# Side-chain swaps in a minibinder against a bacterial cupin

The target is a bacterial Cupin type-2 domain-containing protein, or possibly one domain of it.

Target sequence: MRRSRFADLEPGTHLFSAIVDGSRLYKGGLSFHTPGMVTHDQERPHLEVDQEIFCLLQGEGWIEVDGVREPVQAGDVFVIEPGEDHHLISSETNPLINLWLHAADPN

Starting binder sequence: SEEERRRRKRFMLRAVRFVVALIIESEDEEFAKHLLILIRIMLRLGGFSEEEVEKIMKKVKEVVKNN

Modelled complex:
């Protein structure tokens, strides 16, 4: 997992091309979490075959990647690598709104 | 508060600019259309009025078209 902040992203760079390995974005959406929600809690491990990008727009909580839990908040950006077990955990009082995207090899 | 509303709008505009950059890089026209829909939702979450949303979306579409 790689993480950054919206505030630290340089204007005018091809940021996405720098963090996804020659891949293209092809899928995405917005997730509105409920208080205390754990994503994919009934699917352990939860694995993807491509890179997944999380852009946290609102709220706070935690991210678990391969069993390692870290705090997260609005303004955080993550790249989840293929094969990393990942779950977002929303706080009880300020649930996450997550813009998520997938990137895959164009070929 | 009104200060909180301004901060929320500013934050969401930064996030929208990030999504616009994704559209320009994507090279996938159907995915780009999908992201434009998400931008509308993000702007509403930021507290922009429908009139403000449409003005911003017009600018976003113009930027995307020129890149």
């Amino acid at each position: 997992m790689r993480r950054s902040r919206f505030a630290d992203l340089e204007p005018g760079t091809h940021l996405f091309s720098a963090i996804v390995d020659g891949s293209r974005l092809y899928k995405g959406g917005l997730s509105f979490h409920t208080p205390g929600m754990v994503t994919h809690d009934q699917e352990r491990p939860h694995l993807e075959v491509d890179q997944e990008i999380f852009c946290l727009l609102q709220g706070e909580g935690w991210i678990e990647v391969d069993g390692v839990r870290e705090p997260v908040q609005a303004g955080d950006v993550f790249v989840i690598e293929p094969g990393e077990d990942h779950h977002l955990i929303s706080s009880e009082t300020n649930p996450l709104i997550n813009l998520w995207l997938h990137a895959a090899d164009p070929n | 508060s009104e200060e909180e509303r301004r901060r929320r709008k500013r934050f969401m505009l930064r996030a929208v600019r990030f999504v616009v950059a994704l559209i320009i890089e994507s090279e996938d026209e159907e995915f780009a259309k999908h992201l434009l829909i998400l931008i509308r939702i993000m702007l509403r979450l930021g507290g922009f009025s429908e009139e403000e949303v449409e003005k911003i979306m017009k600018k976003v579409k113009e930027v995307v078209k020129n890149n």

All structures and binding effects described here are computed predictions rather than measurements.

## F18I

F18, in the binder's first helix, rests against target F6, L15, F16 and C55. The predicted effect of isoleucine on affinity is detrimental, so the starting design stays as the baseline. No reliable bound arrangement emerges, perhaps because the shorter, branched side chain cannot reach into this pocket.

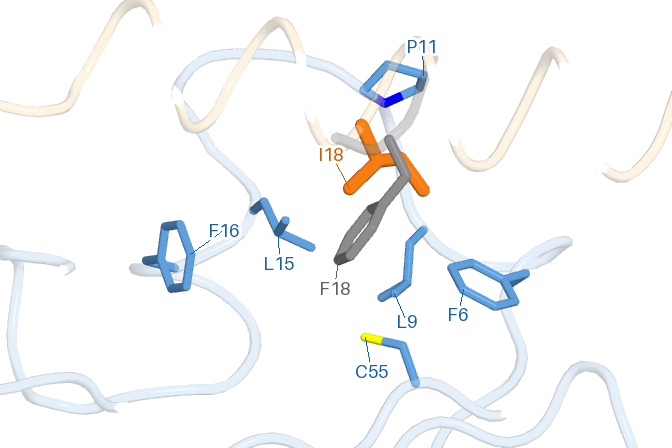
F18I beside target F6, L15, F16 and C55, with the old side chain gray, the new one orange and target residues blue. The close-ups each come from a single predicted structure, whose polar contacts are dashed; only those that persist from model to model count as bonds in the text.

## F11Y

Binder F11, also in the first helix, lies against target F6, L57 and G75. With tyrosine, predicted binding suffers and the swap is dropped. The candidate cannot be placed with confidence, suggesting that this nonpolar site accommodates a hydroxyl poorly.

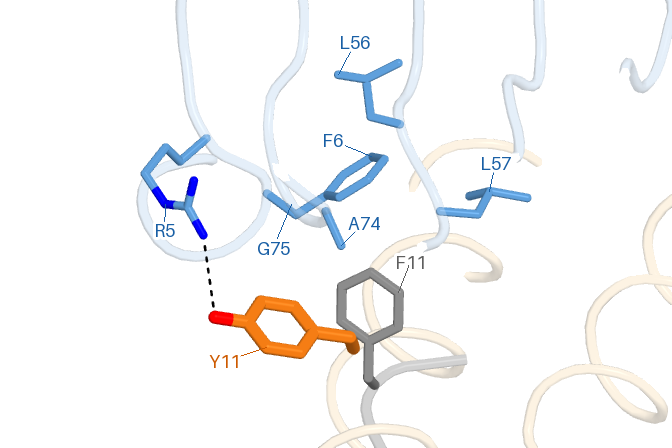
F11Y near target F6, L57 and G75.

## L22V

Further along that helix, binder L22 contacts target F16, L25 and L101. Versus the baseline, the valine candidate is predicted to bind more strongly, and it takes over. V22 touches only target L25, but binder F18 now reaches target L101 and binder M42 reaches target L30. A smaller residue may let both helices settle more snugly.

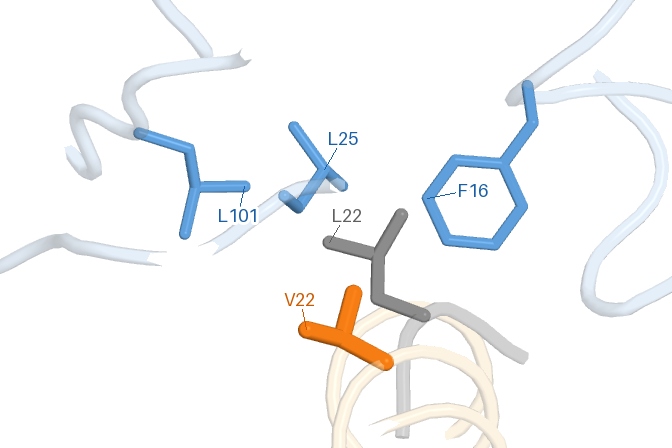
L22V with target F16, L25 and L101.

## F11H+R17F

Binder F11 occupies its site by target F6, L57 and G75, while binder R17 leans on target P11. The expected effect on affinity is strongly detrimental, and neither swap is kept. The complex becomes uncertain. Polar histidine may suit the site poorly, but the two swaps cannot be judged separately.

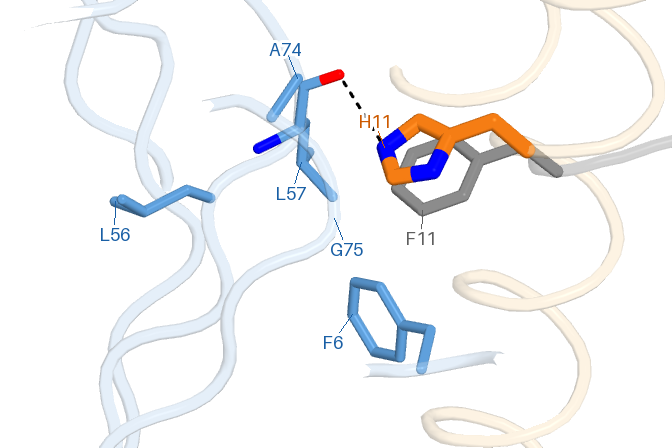
The F11H swap amid target F6, L57 and G75.

## A15V+V22P

In the binder's first helix, A15 touches target F6 and V22 touches target L25. With this pair, modelled binding improves, and both swaps enter the baseline. V15 adds target L57 and P22 adds target F16, while binder F18 trades target L101 for L9. Better filling of nonpolar space is a plausible reason, though neither swap can take the credit alone.

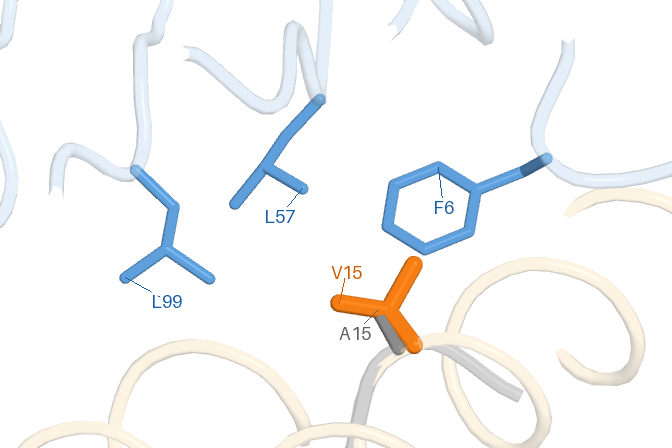
The A15V swap near target F6, L57 and L99.

## A21S

Binder A21 only grazes T13 in a target loop. The serine candidate is predicted to bind about as well as the baseline, which stays unchanged. S21 lies against T13 and hydrogen-bonds to the backbone of target G12 and T13. These bonds may merely replace ones the groups would make with water.

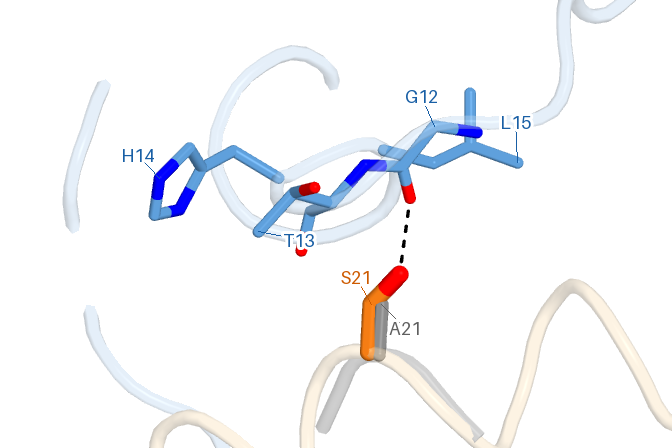
A21S alongside target G12, T13 and H14.

## V15K

Binder V15 nestles against target F6 and L57. Lysine has a strongly detrimental predicted effect on affinity and is discarded. No dependable complex results, probably because a long, charged side chain fits badly between nonpolar residues.

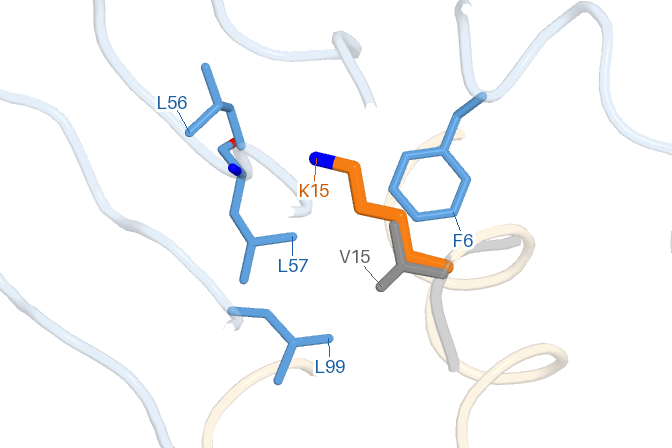
V15K, laid onto the earlier design's pose, near target F6 and L57.

## R17N+L45V

Binder R17 brushes target P11, and L45, in the binder's second helix, contacts target F32 and I97. Computed binding is essentially unaffected, and the baseline stands. N17 skims target G12, while V45 retains both of leucine's partners. Position 17 seems peripheral, and valine apparently preserves the nonpolar contact at 45.

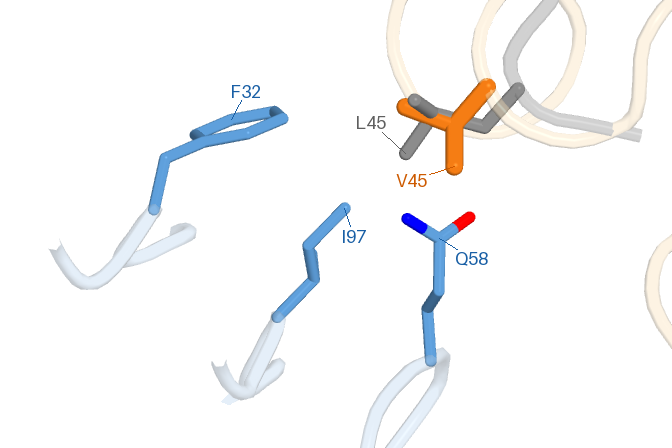
The L45V swap beside target F32 and I97.

## F11Y+E25H

Binder F11 meets target F6, L57 and G75, and binder E25 lies against target H14 and hydrogen-bonds to it. This candidate is predicted to be a much weaker binder than the baseline and is set aside. Its placement is unreliable. F11Y was unfavorable alone in the starting design, so it probably contributes, while the share due to E25H is unknown.

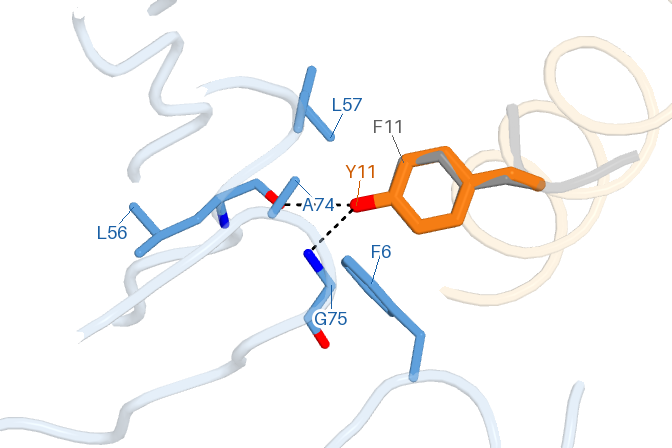
The F11Y swap with target F6, L57 and G75.

## L45R

Binder L45 covers the target strand residues F32 and I97. The modelled effect of arginine on affinity is severely detrimental, so leucine stays. The model finds no convincing way to seat the candidate. This patch accepted valine but probably cannot accommodate a long side chain carrying a charge.

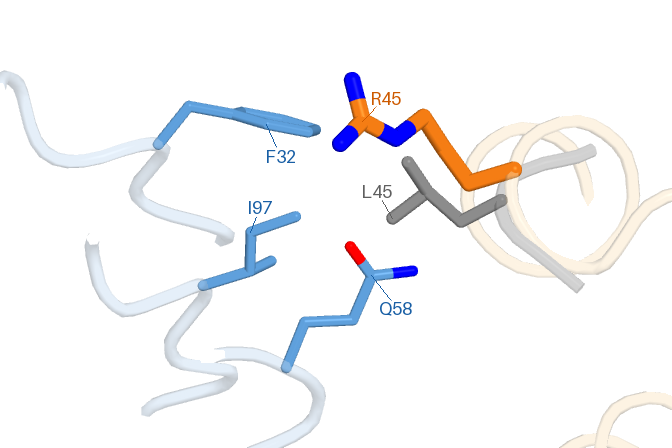
L45R by target F32, Q58 and I97.

## R8Q

Early in the first helix, binder R8 hydrogen-bonds to target Q58. With glutamine, predicted binding suffers, and arginine is retained. Q8 makes only glancing contact with target L57 and Q58, and binder F18 loses target L9. Glutamine is probably too short to maintain the hydrogen bond.

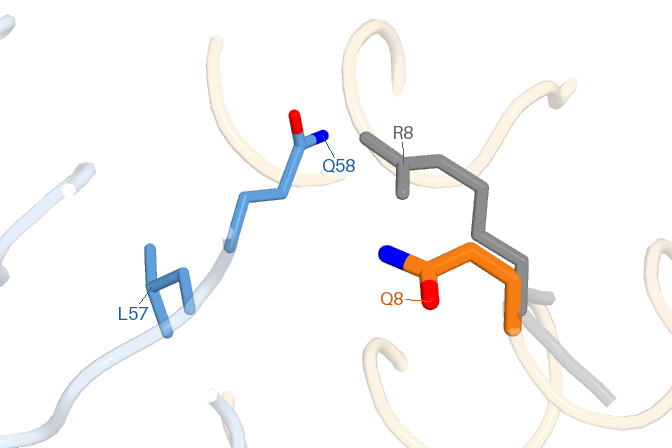
R8Q next to target L57 and Q58.

## F18Q

Binder F18 now sits among target F6, L9, P11, L15 and F16. The glutamine candidate is predicted to bind far more strongly and becomes the baseline. Q18 keeps contact with target F6, L15 and F16 and adds hydrogen bonds to the backbone of target G12 and L15. Elsewhere, binder V15 gains target C55, while binder R14 loses its hydrogen bonds to the backbone of target A7 and L9.

The likely lesson is that a pocket lined with nonpolar side chains can still offer polar backbone groups. Glutamine's carbon stem can serve the former while its amide pairs with the latter, which phenylalanine cannot do.

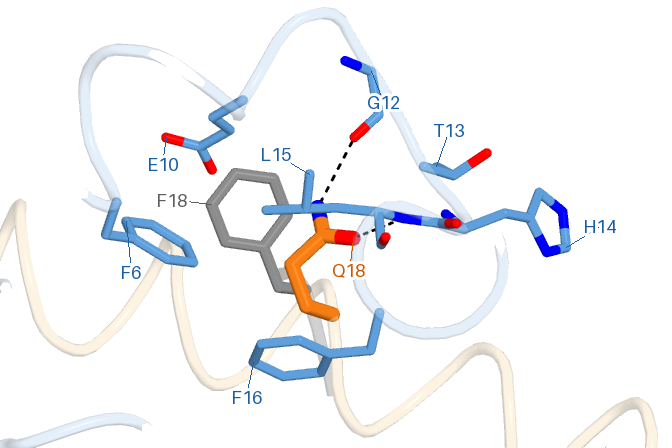
F18Q among target F6, G12, L15 and F16.

## Q18V

Binder Q18 combines contact with target F6, L15 and F16 and bonds to the backbone of target G12 and L15. The predicted effect of valine on affinity is sharply detrimental, so glutamine remains. No trustworthy complex emerges. Like isoleucine, valine branches near the backbone and has no polar tip, so it probably offers neither the reach nor the bonding.

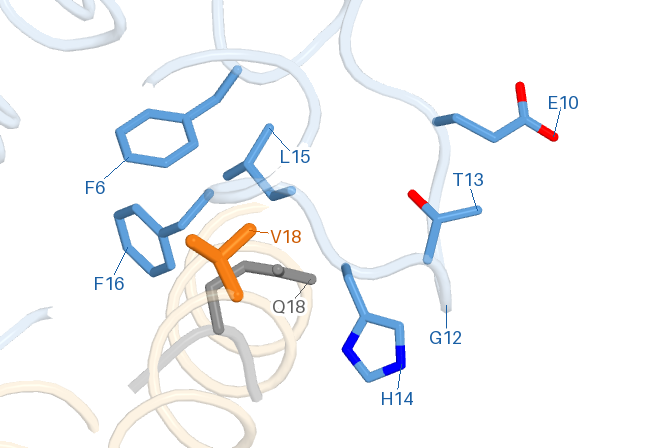
Q18V near target F6, G12, L15 and F16.

## Q18A

Binder Q18 again starts out bridging target F6, L15 and F16 and the backbone at G12 and L15. With alanine, expected binding suffers greatly, and the swap is dropped. The bound arrangement is uncertain. A lone methyl group presumably leaves the pocket underfilled and the backbone without a partner.

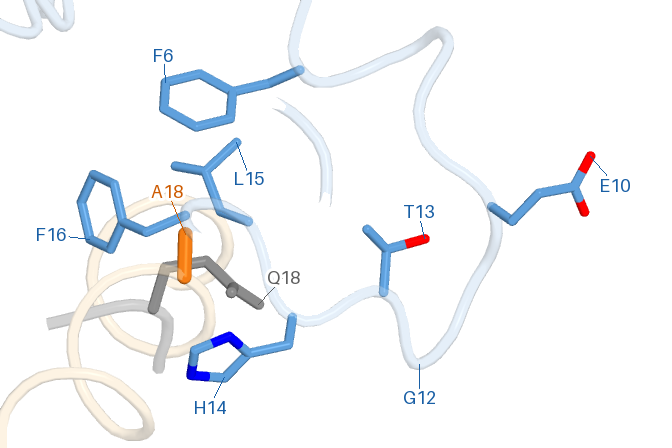
Q18A facing target F6, G12, L15 and F16.

## E25S

Binder E25, late in the first helix, hydrogen-bonds to H14 in the target loop. The serine candidate is predicted to bind much more weakly than the baseline and is not kept. It has no well-defined placement. Serine can form hydrogen bonds, but it lacks glutamate's length and charge, either of which may matter here.

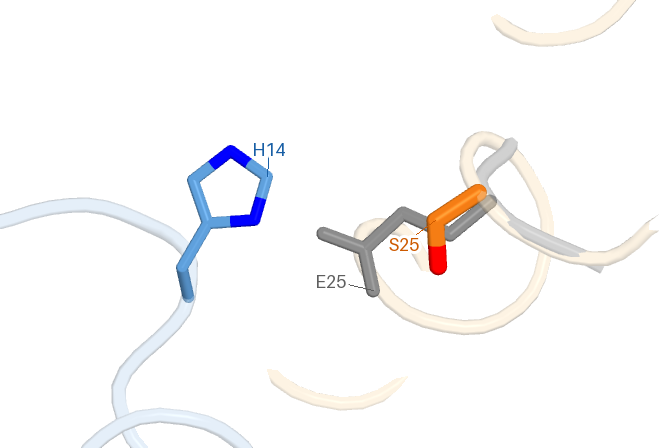
E25S, laid onto the earlier design's pose, opposite target H14.

## H34L

In the second helix, binder H34 hydrogen-bonds to the backbone of target G28. Leucine's computed effect on affinity is heavily detrimental, so histidine stays. The candidate cannot be positioned reliably. Leucine may cover a polar strand backbone with a greasy group, or simply fit worse than a flat ring.

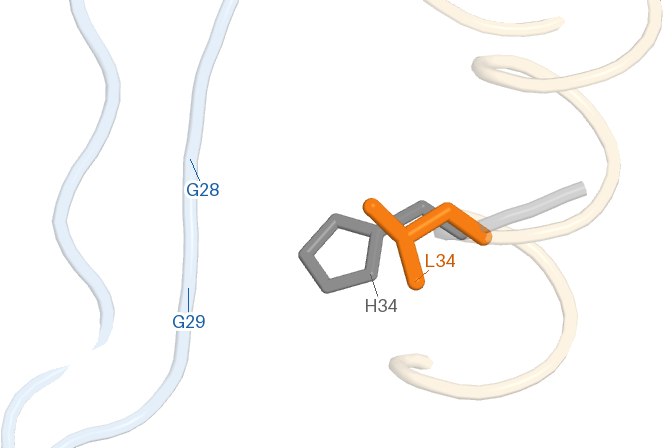
H34L, laid onto the earlier design's pose, by target G28 and G29.

## F11L+M42Y

Binder F11 contacts target F6, L57 and G75, while binder M42, in the second helix, contacts target L30, L57 and L99. With this pair, predicted binding suffers badly, and the baseline holds. No credible complex is found. Leucine may underfill one site or tyrosine may crowd the other, and the pair does not reveal which.

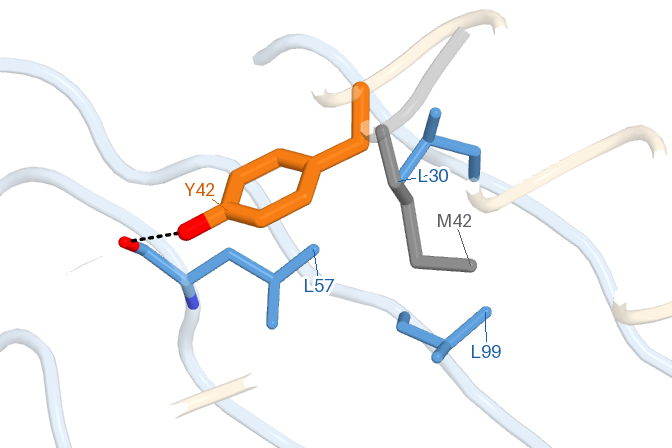
The M42Y swap among target L30, L57 and L99.

## F11I

Binder F11 again presents its ring to target F6, L57 and G75. The isoleucine candidate is expected to bind far more weakly than the baseline and is discarded. Its placement is doubtful. Since isoleucine is also nonpolar, the site probably depends on phenylalanine's size and flat shape as well as its hydrophobicity.

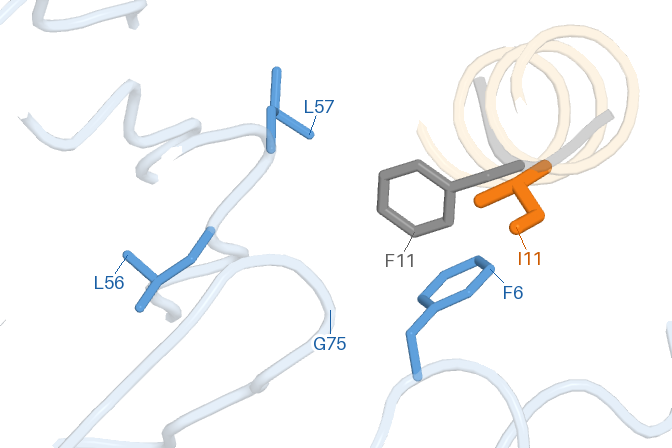
F11I, laid onto the earlier design's pose, near target F6, L57 and G75.

## L38Y

Binder L38, in the second helix, lies over target G29 and L30. Tyrosine is predicted to have no appreciable effect on affinity, so leucine is retained. Y38 keeps both contacts, perhaps because glycine leaves room for a ring. However, binder M42 loses target L30, and binder H34 loses its bond to target G28. The contacts do not explain why this costs so little, but it suggests that the H34L result reflects more than a missing hydrogen bond.

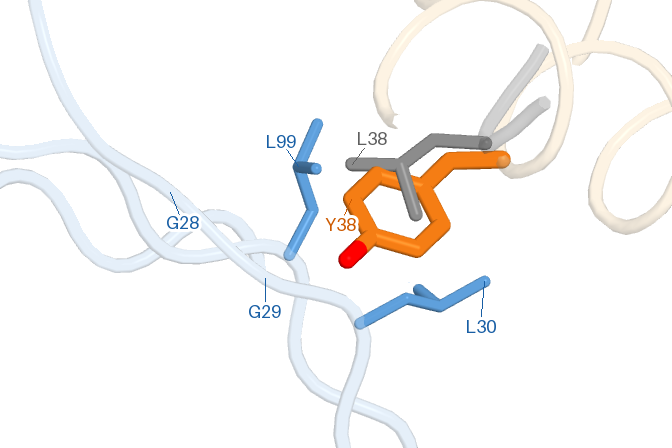
L38Y over target G29, L30 and L99.

## The final design

The best design is the F18Q candidate, which differs from the start by A15V+F18Q+L22P. It is predicted to bind far more strongly than the starting design, with a confidently modelled interface.

Final binder sequence: SEEERRRRKRFMLRVVRQVVAPIIESEDEEFAKHLLILIRIMLRLGGFSEEEVEKIMKKVKEVVKNN

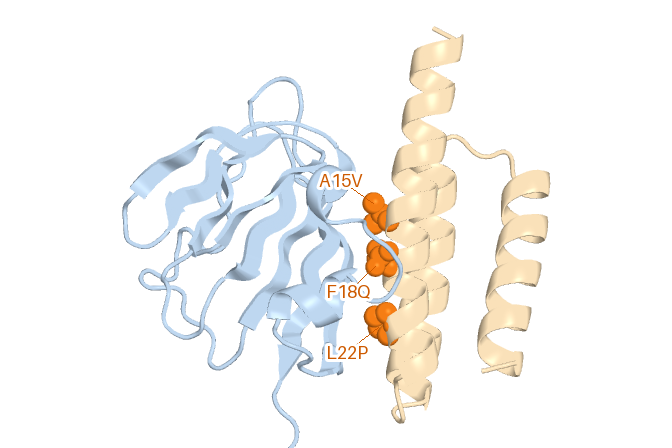
The final complex, with the target pale blue, the binder pale orange and side chains that differ from the start as orange spheres.

## What this target wants from a binder

The predictions favor a close nonpolar fit around target F6 and L57. Phenylalanine is preferred at binder position 11, and every candidate replacing it fares worse. Valine suits position 15, where lysine should be avoided. Position 22 favors a compact residue against target L25, with valine preferred to leucine and proline arriving together with V15.

The largest predicted gain comes from glutamine at binder position 18, which both fills the pocket and bonds to the backbone of target G12 and L15. Short or branched nonpolar residues do poorly there. The predictions also favor keeping binder R8 for target Q58, binder E25 for target H14, and binder H34 beside target G28. An added hydrogen bond is no guarantee of improvement, as serine at binder position 21 shows.

Along the target's strands, the favored design presents a largely nonpolar face through binder F31, L38, I41, M42 and L45, although F31 and I41 are never varied and M42 changes only in a pair. Position 38 tolerates tyrosine. Position 45 appears to accept valine, but the predictions weigh heavily against placing arginine over target F32 and I97.